Target, a CBM6 domain-containing protein from Paludibaculum (possibly one domain of it): MKLLVALFCLAASAGPSNEIVARAAACTFGPRAGVQARVEQHGKTTVIANWIQPLDVPYWTVDVPRIGRYAVELVYAAKPASAGVRFTVTLQGYSMGMTKGVVQATKDEKLETFRIGDMELEPGRHRLFVQPENKAGQPAMMLERVQLHWIGN

Starting binder, a 63-residue minibinder: SEEEARLLLFLAGFMKSSPSLTNDERVEFVRRVVASGVPPRDVARTARAAGRLSDEEIEAAVS

In silico complex, binder last:
């Protein structure tokens, strides 16, 4: 247990990184009472699914490696019923970055990559979370990951 | 616990960083954190420090 945790942490910290990745398989949902969103298999990958309550909020702890501007991308699949759902991606640490997006339906419920905007970030530990503005019962998306790519200072 | 501490840190960040939420939605989120088993006193302290809800709204949500 401790050795595997140490290897995971060392691997994450050792890689040169222009990239921040938050995958469905590693998320936490807050708060857990009454949460209906869950991690499940979608084809050969794992997504956040059954995301039909706007207060089911996935979050991650991530490390921002470099000061500067990051392109924000989501990888998700979405049914036509989710098209038009607004959402906010937030990274909160010493400072806060936010980018807003709108869900687009994907072809045949396949995962697609969407660039939703940019944000400015400072280095350090941040909480990353995604908050949709779907109506109760309306699915937000089937999210595989959020990823950020450093694009300059 | 570690889980409780993580949820309290998330609550603090969520309360401050979600400007599109109404106060009713913030209250409901606080209620869900209490229902998850985090001690009401700790939830109230965290929510109060975030400064988005009144003391009356917080006390109602954690009771």
């Amino acid at each position: 247990m401790k050795l595997l945790v140490a290897l995971f942490c060392l691997a994450a910290s050792a890689g040169p990184s222009n990239e921040i990745v938050a995958r469905a398989a590693a998320c936490t949902f807050g708060p857990r009472a009454g949460v209906q969103a869950r991690v499940e298999q979608h084809g050969k990958t794992t997504v956040i699914a059954n995301w039909i309550q706007p207060l089911d909020v996935p979050y991650w702890t991530v490390d921002v490696p470099r000061i500067g501007r990051y392109a924000v991308e989501l990888v998700y699949a979405a049914k036509p019923a989710s098209a038009g759902v607004r959402f906010t991606v937030t990274l909160q640490g010493y400072s806060m970055g936010m980018t807003k997006g709108v869900v687009q339906a994907t072809k045949d419920e396949k995962l697609e990559t969407f660039r939703i905007g940019d944000m400015e970030l400072e280095p350090g530990r941040h909480r990353l979370f995604v908050q949709p503005e779907n109506k109760a019962g309306q699915p937000a998306m089937m999210l595989e990951r959020v990823q950020l790519h450093w694009i300059g200072n | 616990s570690e889980e409780e501490a993580r949820l309290l840190l998330f609550l603090a960040g969520f309360m401050k960083s979600s400007p599109s939420l109404t106060n009713d939605e913030r209250v409901e989120f606080v209620r869900r954190v209490v229902a998850s088993g985090v001690p009401p006193r700790d939830v109230a302290r965290t929510a109060r420090a975030a400064g988005r809800l009144s003391d009356e709204e917080i006390e109602a949500a954690v009771s």

The site spans a face of the target's strands, including Tyr59, Arg127, Phe129 and Gln131, and neighbouring loops that carry Gly30 to Val35 and Gln53 to Val57. The binder meets it with helices 1 and 2 and their connecting loop. Every structure and binding verdict here comes from computation, not from experiment. Each mutant is built on and compared with the incumbent, the best design so far.

Problem: What happens when the starting binder takes Phe14 to Asn and Phe29 to Met?

Solution: Predicted affinity falls. Phe14 in helix 1 rests on target Val57 and Gln131, and Phe29 in helix 2 on target Gly30 and Pro31. The mutant has no reliable pose, perhaps because polar Asn and flexible Met replace flat, nonpolar rings poorly.

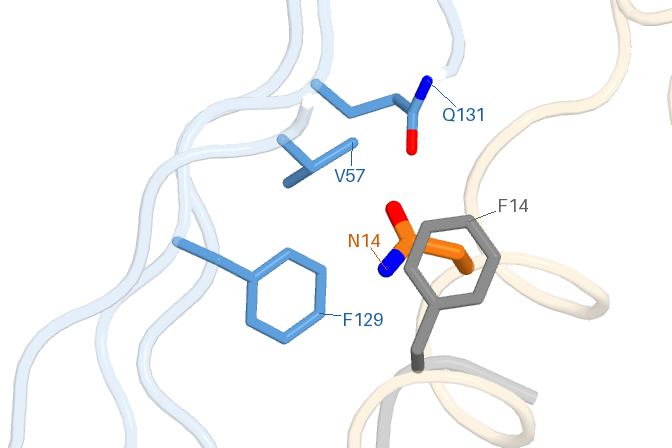
Phe14 to Asn beside target Val57, Phe129 and Gln131, with the old side chain gray, the new one orange and target residues blue. Here and below, any dashes link polar atoms that lie close in one sampled model; only those that persist from model to model count as bonds in the text.

Problem: How does the binder fare with Leu9 to Val and Val33 to Ile?

Solution: The pair is predicted to be neutral, so the incumbent stays. Position 9 grazes target Arg127 either way, now also Gln92, and Ile33 covers target Pro31 as Val did. Binder Arg32 loses its hydrogen bond to the Pro31 backbone, but these conservative swaps seem tolerated.

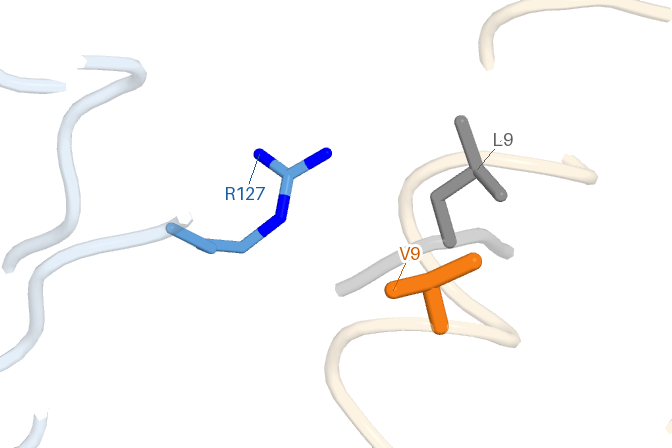
Leu9 to Val near target Arg127.

Problem: What do Phe10 to Tyr and Glu25 to Lys do?

Solution: This mutant is predicted to bind more weakly, and its placement is uncertain. Phe10 nestles among target Gly30, Val57, Tyr59 and Phe129, where a hydroxyl may be costly to bury. Glu25 only brushes target Leu55, though its charge reversal could also matter.

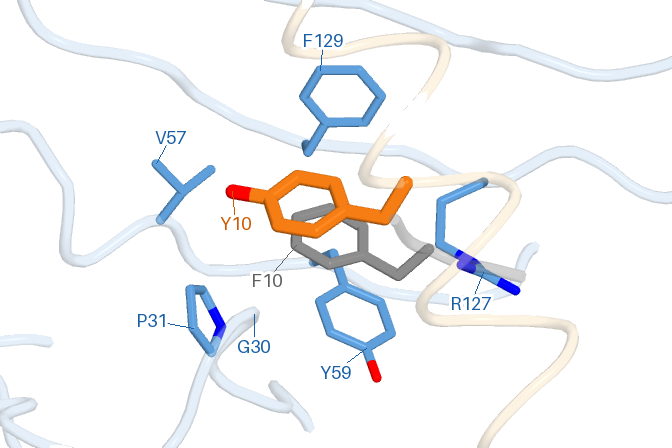
Phe10 to Tyr among target Gly30, Val57, Tyr59 and Phe129.

Problem: What follows from Glu3 to Gln, Leu9 to Trp and Phe14 to Tyr?

Solution: The set is predicted to be deleterious, with no dependable pose. Glu3 and Leu9 scarcely reach target Arg32 and Arg127, respectively, while Phe14 lies against target Val57 and Gln131. The lost charge, added bulk or new hydroxyl could each be responsible.

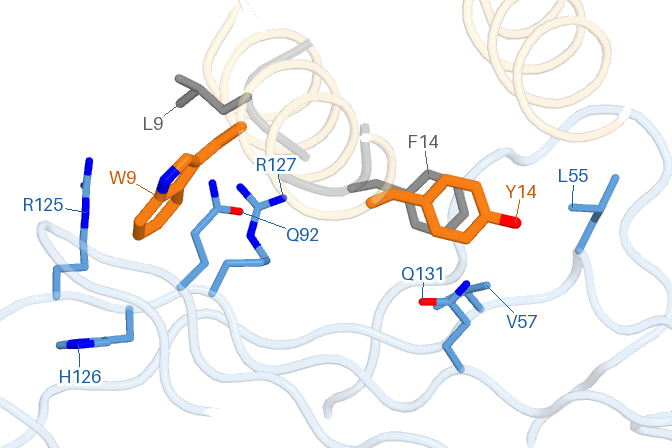
Phe14 to Tyr and Leu9 to Trp, with target Val57, Gln92, Arg127 and Gln131.

Problem: How do Phe10 to Trp and Ala35 to Val compare with the incumbent?

Solution: Predicted affinity falls, and the model cannot place the binder with confidence. Ala35 hardly meets target Ala33, but branched Val is less suited to a helix. Trp may also be too large for Phe10's space between target Val57, Tyr59 and Phe129.

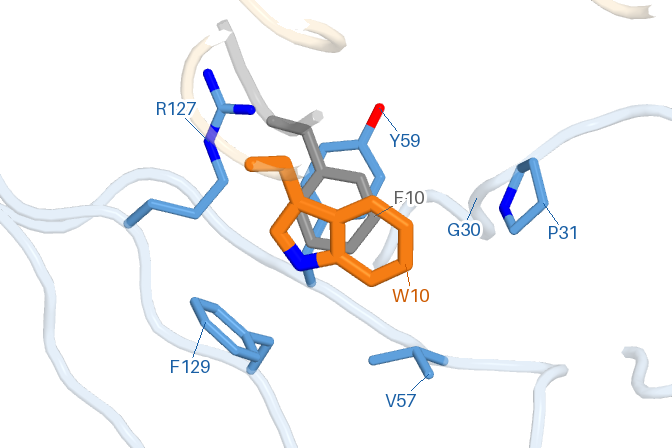
Phe10 to Trp beside target Val57, Tyr59 and Phe129.

Problem: What about Phe10 to Ala with Ser17 to Ala?

Solution: The mutant is predicted to bind more weakly, without a trustworthy pose. Ala cannot fill the ring's place against target Tyr59 and Phe129, and Ser17, which touches target Met96, loses its hydroxyl. With Tyr, Trp and Ala all faring poorly, position 10 seems to prefer Phe, although each came with another mutation.

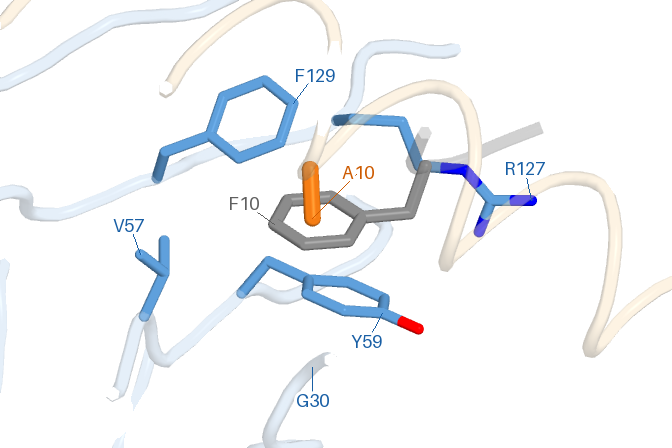
Phe10 to Ala with target Gly30, Val57, Tyr59 and Phe129.

Problem: What results from Glu3 to Trp, Leu7 to Phe and Ser63 to Gln?

Solution: Predicted affinity rises sharply, and this mutant becomes the incumbent. Glu3 and Leu7 only skimmed the target, whereas Trp3 lies on target Thr61, Arg125 and Arg127, and Phe7 on Tyr59, Arg127 and Phe129. Rings suit aromatic neighbours and arginine's flat end, which plausibly explains the gain. Position 63 makes no lasting contact.

The pose also shifts. Binder Phe10 leaves target Gly30, Val57 and Tyr59 and reaches Gln92, while binder Leu8 takes over Gly30 and Leu11 takes over Val57.

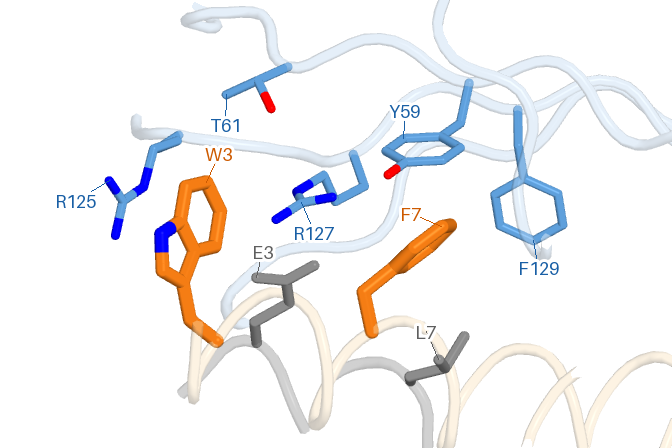
Leu7 to Phe and Glu3 to Trp, with the old binder laid onto the new pose, beside target Tyr59, Thr61, Arg125, Arg127 and Phe129.

Problem: How does this incumbent respond to Phe10 to Met, Phe14 to Arg and Glu25 to Lys?

Solution: The combination is predicted to be strongly deleterious, and no convincing pose emerges. Phe10 now sits on target Gln92, Met96 and Phe129, Phe14 on Met98, Phe129 and Gln131, and Glu25 on Leu55. Removing both rings and bringing a charge to this largely nonpolar patch probably disrupts it.

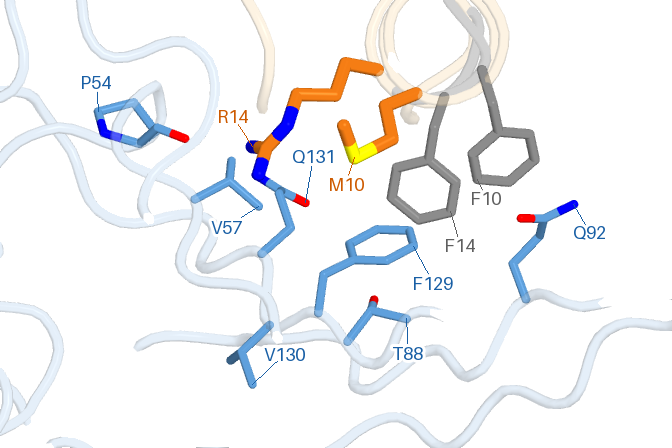
Phe14 to Arg and Phe10 to Met, laid onto the earlier pose, near target Gln92, Phe129 and Gln131.

Problem: What is the effect of Leu8 to Ala and Arg32 to Asp?

Solution: Predicted affinity falls steeply, leaving the pose unresolved. Binder Arg32 stretches along the target loops, hydrogen bonding to Gln53 and the backbone of Ala33 and Gly34, and forming a salt bridge with Asp56. Asp lacks that reach and would likely repel Asp56. Ala8 may also uncover target Gly30.

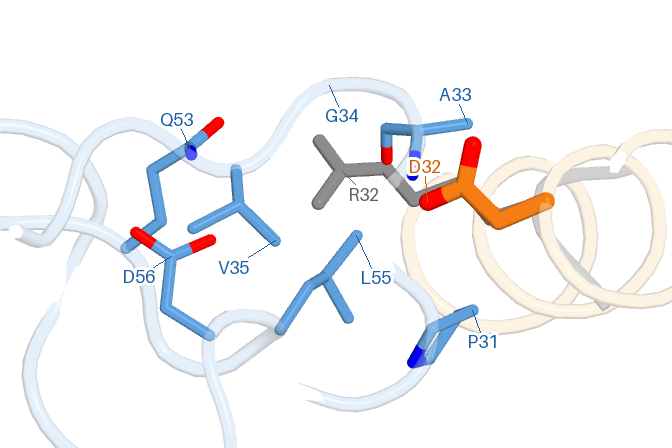
Binder Arg32 to Asp, laid onto the earlier pose, with target Ala33, Gly34, Gln53 and Asp56.

Problem: Where do Phe14 to Leu and Met15 to Lys lead?

Solution: This mutant is predicted to bind more weakly. Phe14 covered target Met98, Phe129 and Gln131, and Met15 covered Leu55, Val57 and Gln131, but neither replacement keeps a stable contact. Binder Ser20, Leu21 and Glu25 lose packing too. New hydrogen bonds to the target backbone apparently cannot compensate.

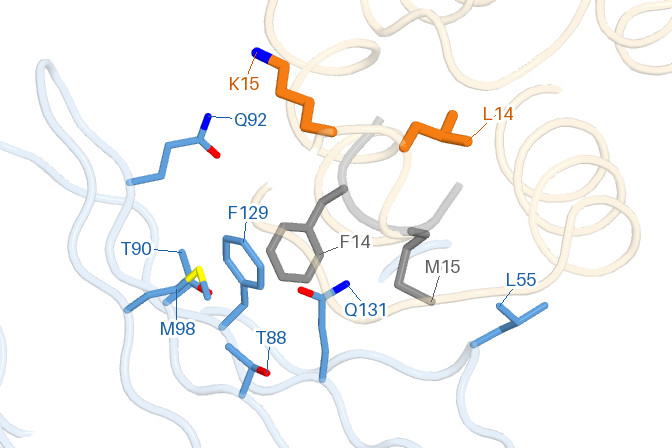
Phe14 to Leu and Met15 to Lys near target Leu55, Met98, Phe129 and Gln131.

Problem: What comes of Phe7 to Leu together with Met15 to Thr?

Solution: The pair is predicted to be highly deleterious, and the binder finds no settled position. Leu gives up the ring against target Tyr59, Arg127 and Phe129, while short, polar Thr probably cannot span target Leu55 and Val57 as Met does.

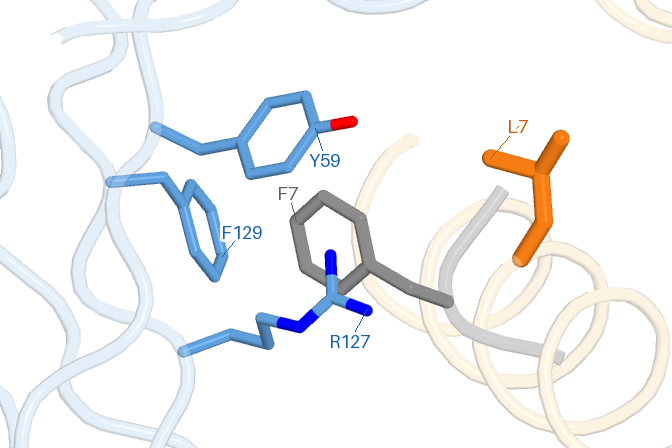
Phe7 to Leu, laid onto the earlier pose, beside target Tyr59, Arg127 and Phe129.

Problem: How does the design do with Phe7 to Tyr and Leu8 to Val?

Solution: It is predicted to bind far more weakly, with no credible pose. Tyr keeps the ring, but its hydroxyl may not fit among target Tyr59, Arg127 and Phe129. Val is shorter than Leu and may fall short of target Gly30.

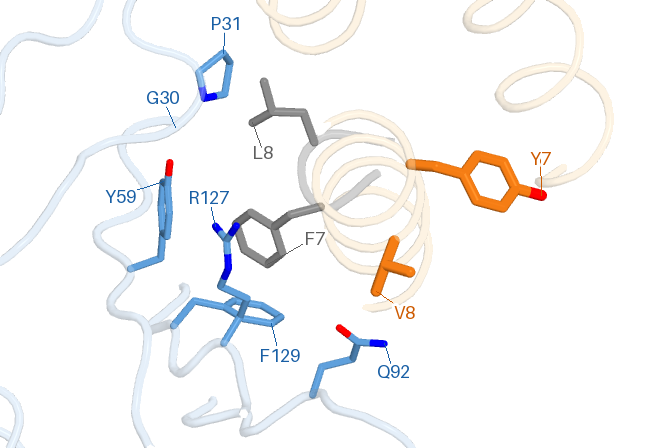
Leu8 to Val and Phe7 to Tyr, laid onto the earlier pose, with target Gly30, Tyr59, Arg127 and Phe129.

Problem: What do Trp3 to Asp and Ser18 to Tyr bring?

Solution: Predicted affinity is essentially unchanged, and neither mutation is kept. Asp3 trades Trp's packing for a salt bridge with target Arg127. In the binder's loop, Tyr18 lies on target Thr88 and Gln131, where Ser only grazed Gln131. Gains and losses, including some elsewhere, appear to cancel.

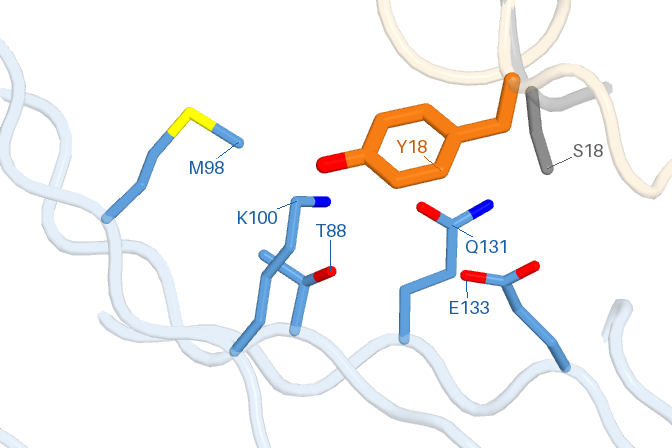
Ser18 to Tyr near target Thr88 and Gln131.

Problem: What happens with Glu4 to Tyr and Phe7 to Trp?

Solution: Predicted affinity drops heavily, and the pose becomes unreliable. Glu4 hydrogen bonds to target Tyr59 and pairs with Arg127, a salt bridge that Tyr cannot make. Trp may meanwhile crowd Phe7's place beside target Tyr59 and Phe129.

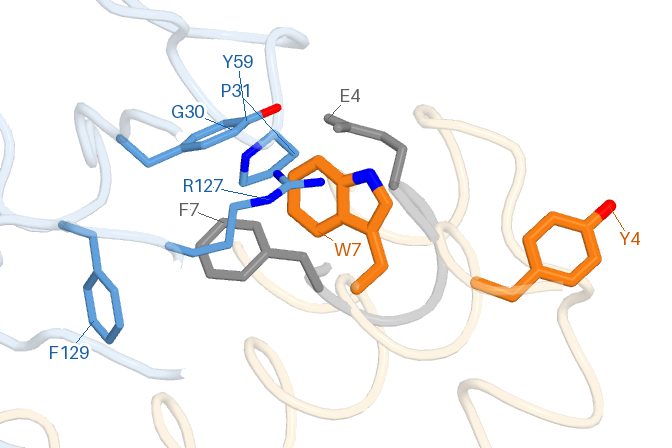
Phe7 to Trp and Glu4 to Tyr, laid onto the earlier pose, by target Tyr59, Arg127 and Phe129.

Problem: How does Trp3 to Asp fare alongside Ser36 to Asp?

Solution: The pair is predicted to be beneficial and gives a new incumbent. Asp3 replaces ring packing with salt bridges to target Arg125 and Arg127. Ser36 only skirted target Pro31 and Arg32, whereas Asp36 rests on them and hydrogen bonds to the backbone of Arg32 and Ala33. Binder Arg32 loses its own bond to Ala33. Since Asp3 with Tyr18 was neutral, Asp36 may contribute more, but neither is tested alone.

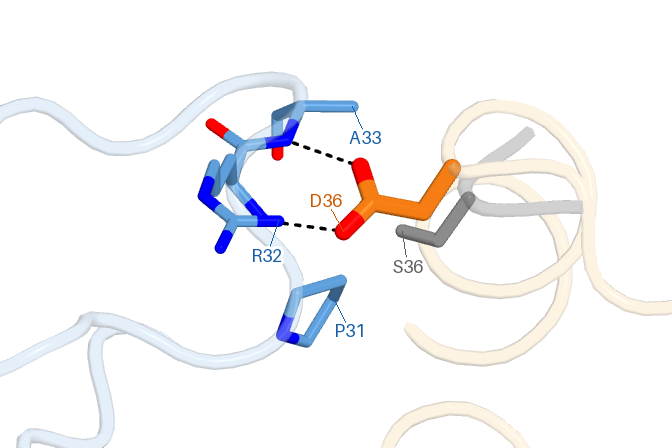
Ser36 to Asp against target Pro31, Arg32 and Ala33.

Problem: What follows from Asp3 to Gly and Ser18 to Ala?

Solution: This mutant is predicted to bind much more weakly. Gly3 forfeits the salt bridges to target Arg125 and Arg127 and may loosen helix 1. Ala18 now sits against target Gln131, but binder Met15 slips off Val57 and Gln131, and Leu21 off Leu55.

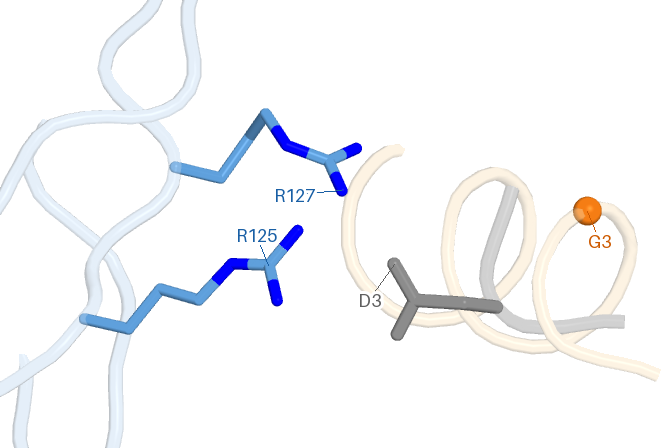
Asp3 to Gly beside target Arg125 and Arg127.

Problem: What is the result of Glu4 to Ser, Glu25 to His and Phe29 to Val?

Solution: The trio is predicted to be severely deleterious, with no well-defined pose. In the incumbent, Glu4 pairs with target Arg32 and hydrogen bonds to Tyr59, Glu25 touches Leu55, and Phe29 covers Pro31 and Leu55. Ser lacks the charge and Val the breadth, so several supports probably go together.

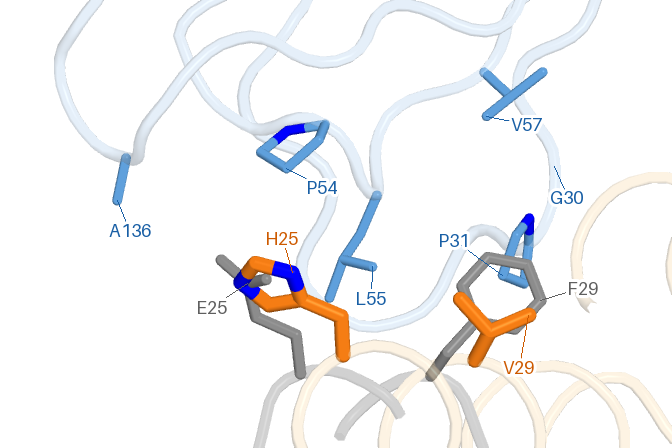
Phe29 to Val and Glu25 to His near target Pro31 and Leu55.

Problem: What do Lys16 to Ala and Thr46 to Val do?

Solution: Predicted affinity rises greatly, and both mutations are kept. Neither position, in helices 1 and 3 respectively, holds a target contact before or after, and binder Glu25 even leaves target Leu55. The contacts do not explain the gain; a steadier binder fold is one possibility.

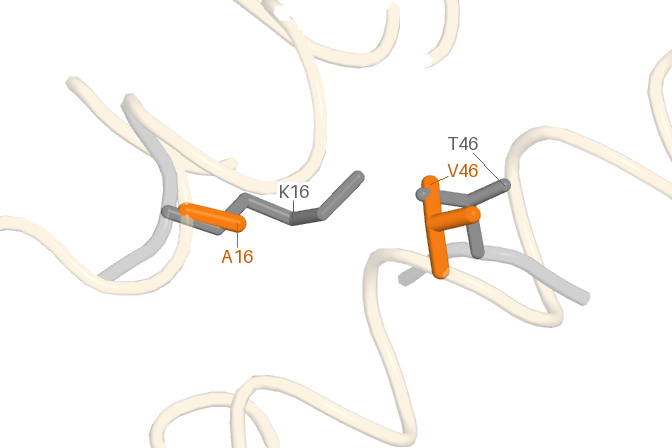
Lys16 to Ala and Thr46 to Val, with no target residue near enough to draw.

This last incumbent is the best design overall, with a confidently modelled interface, and is predicted to bind far more tightly than the start. It carries Glu3 to Asp, Leu7 to Phe, Lys16 to Ala, Ser36 to Asp, Thr46 to Val and Ser63 to Gln.

Final binder: SEDEARFLLFLAGFMASSPSLTNDERVEFVRRVVADGVPPRDVARVARAAGRLSDEEIEAAVQ

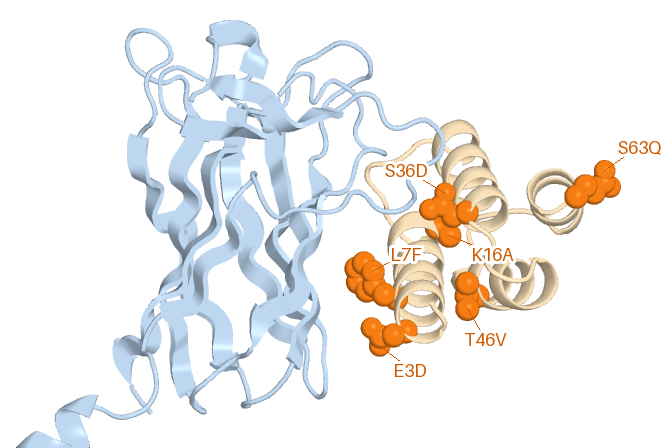
The final complex, with the target pale blue, the binder pale orange and side chains that differ from the start as orange spheres.

The predictions favor a nonpolar face on binder helix 1. Phe7, Phe10 and Phe14 surround target Phe129, while Leu8, Leu11 and Met15 cover target Gly30, Val57 and Leu55. On helix 2, they favor Phe29 and a branched nonpolar residue at 33 over target Pro31, with a long, positive Arg32 reaching target Gln53 and Asp56.

At the ends, they favor acids: Asp3 facing target Arg125 and Arg127, where Trp also serves, and Asp36 against the backbone of target Arg32 and Ala33. Keeping Glu4 also looks preferable, as do Ala16 and Val46 away from the target.

Since the mutations come in groups, individual effects remain inferences. The predictions nevertheless argue against shrinking, enlarging or adding polarity to the three helix 1 phenylalanines, trimming Leu8 or Phe29, making position 15 polar, reversing the charge of binder Arg32, or placing Gly at position 3.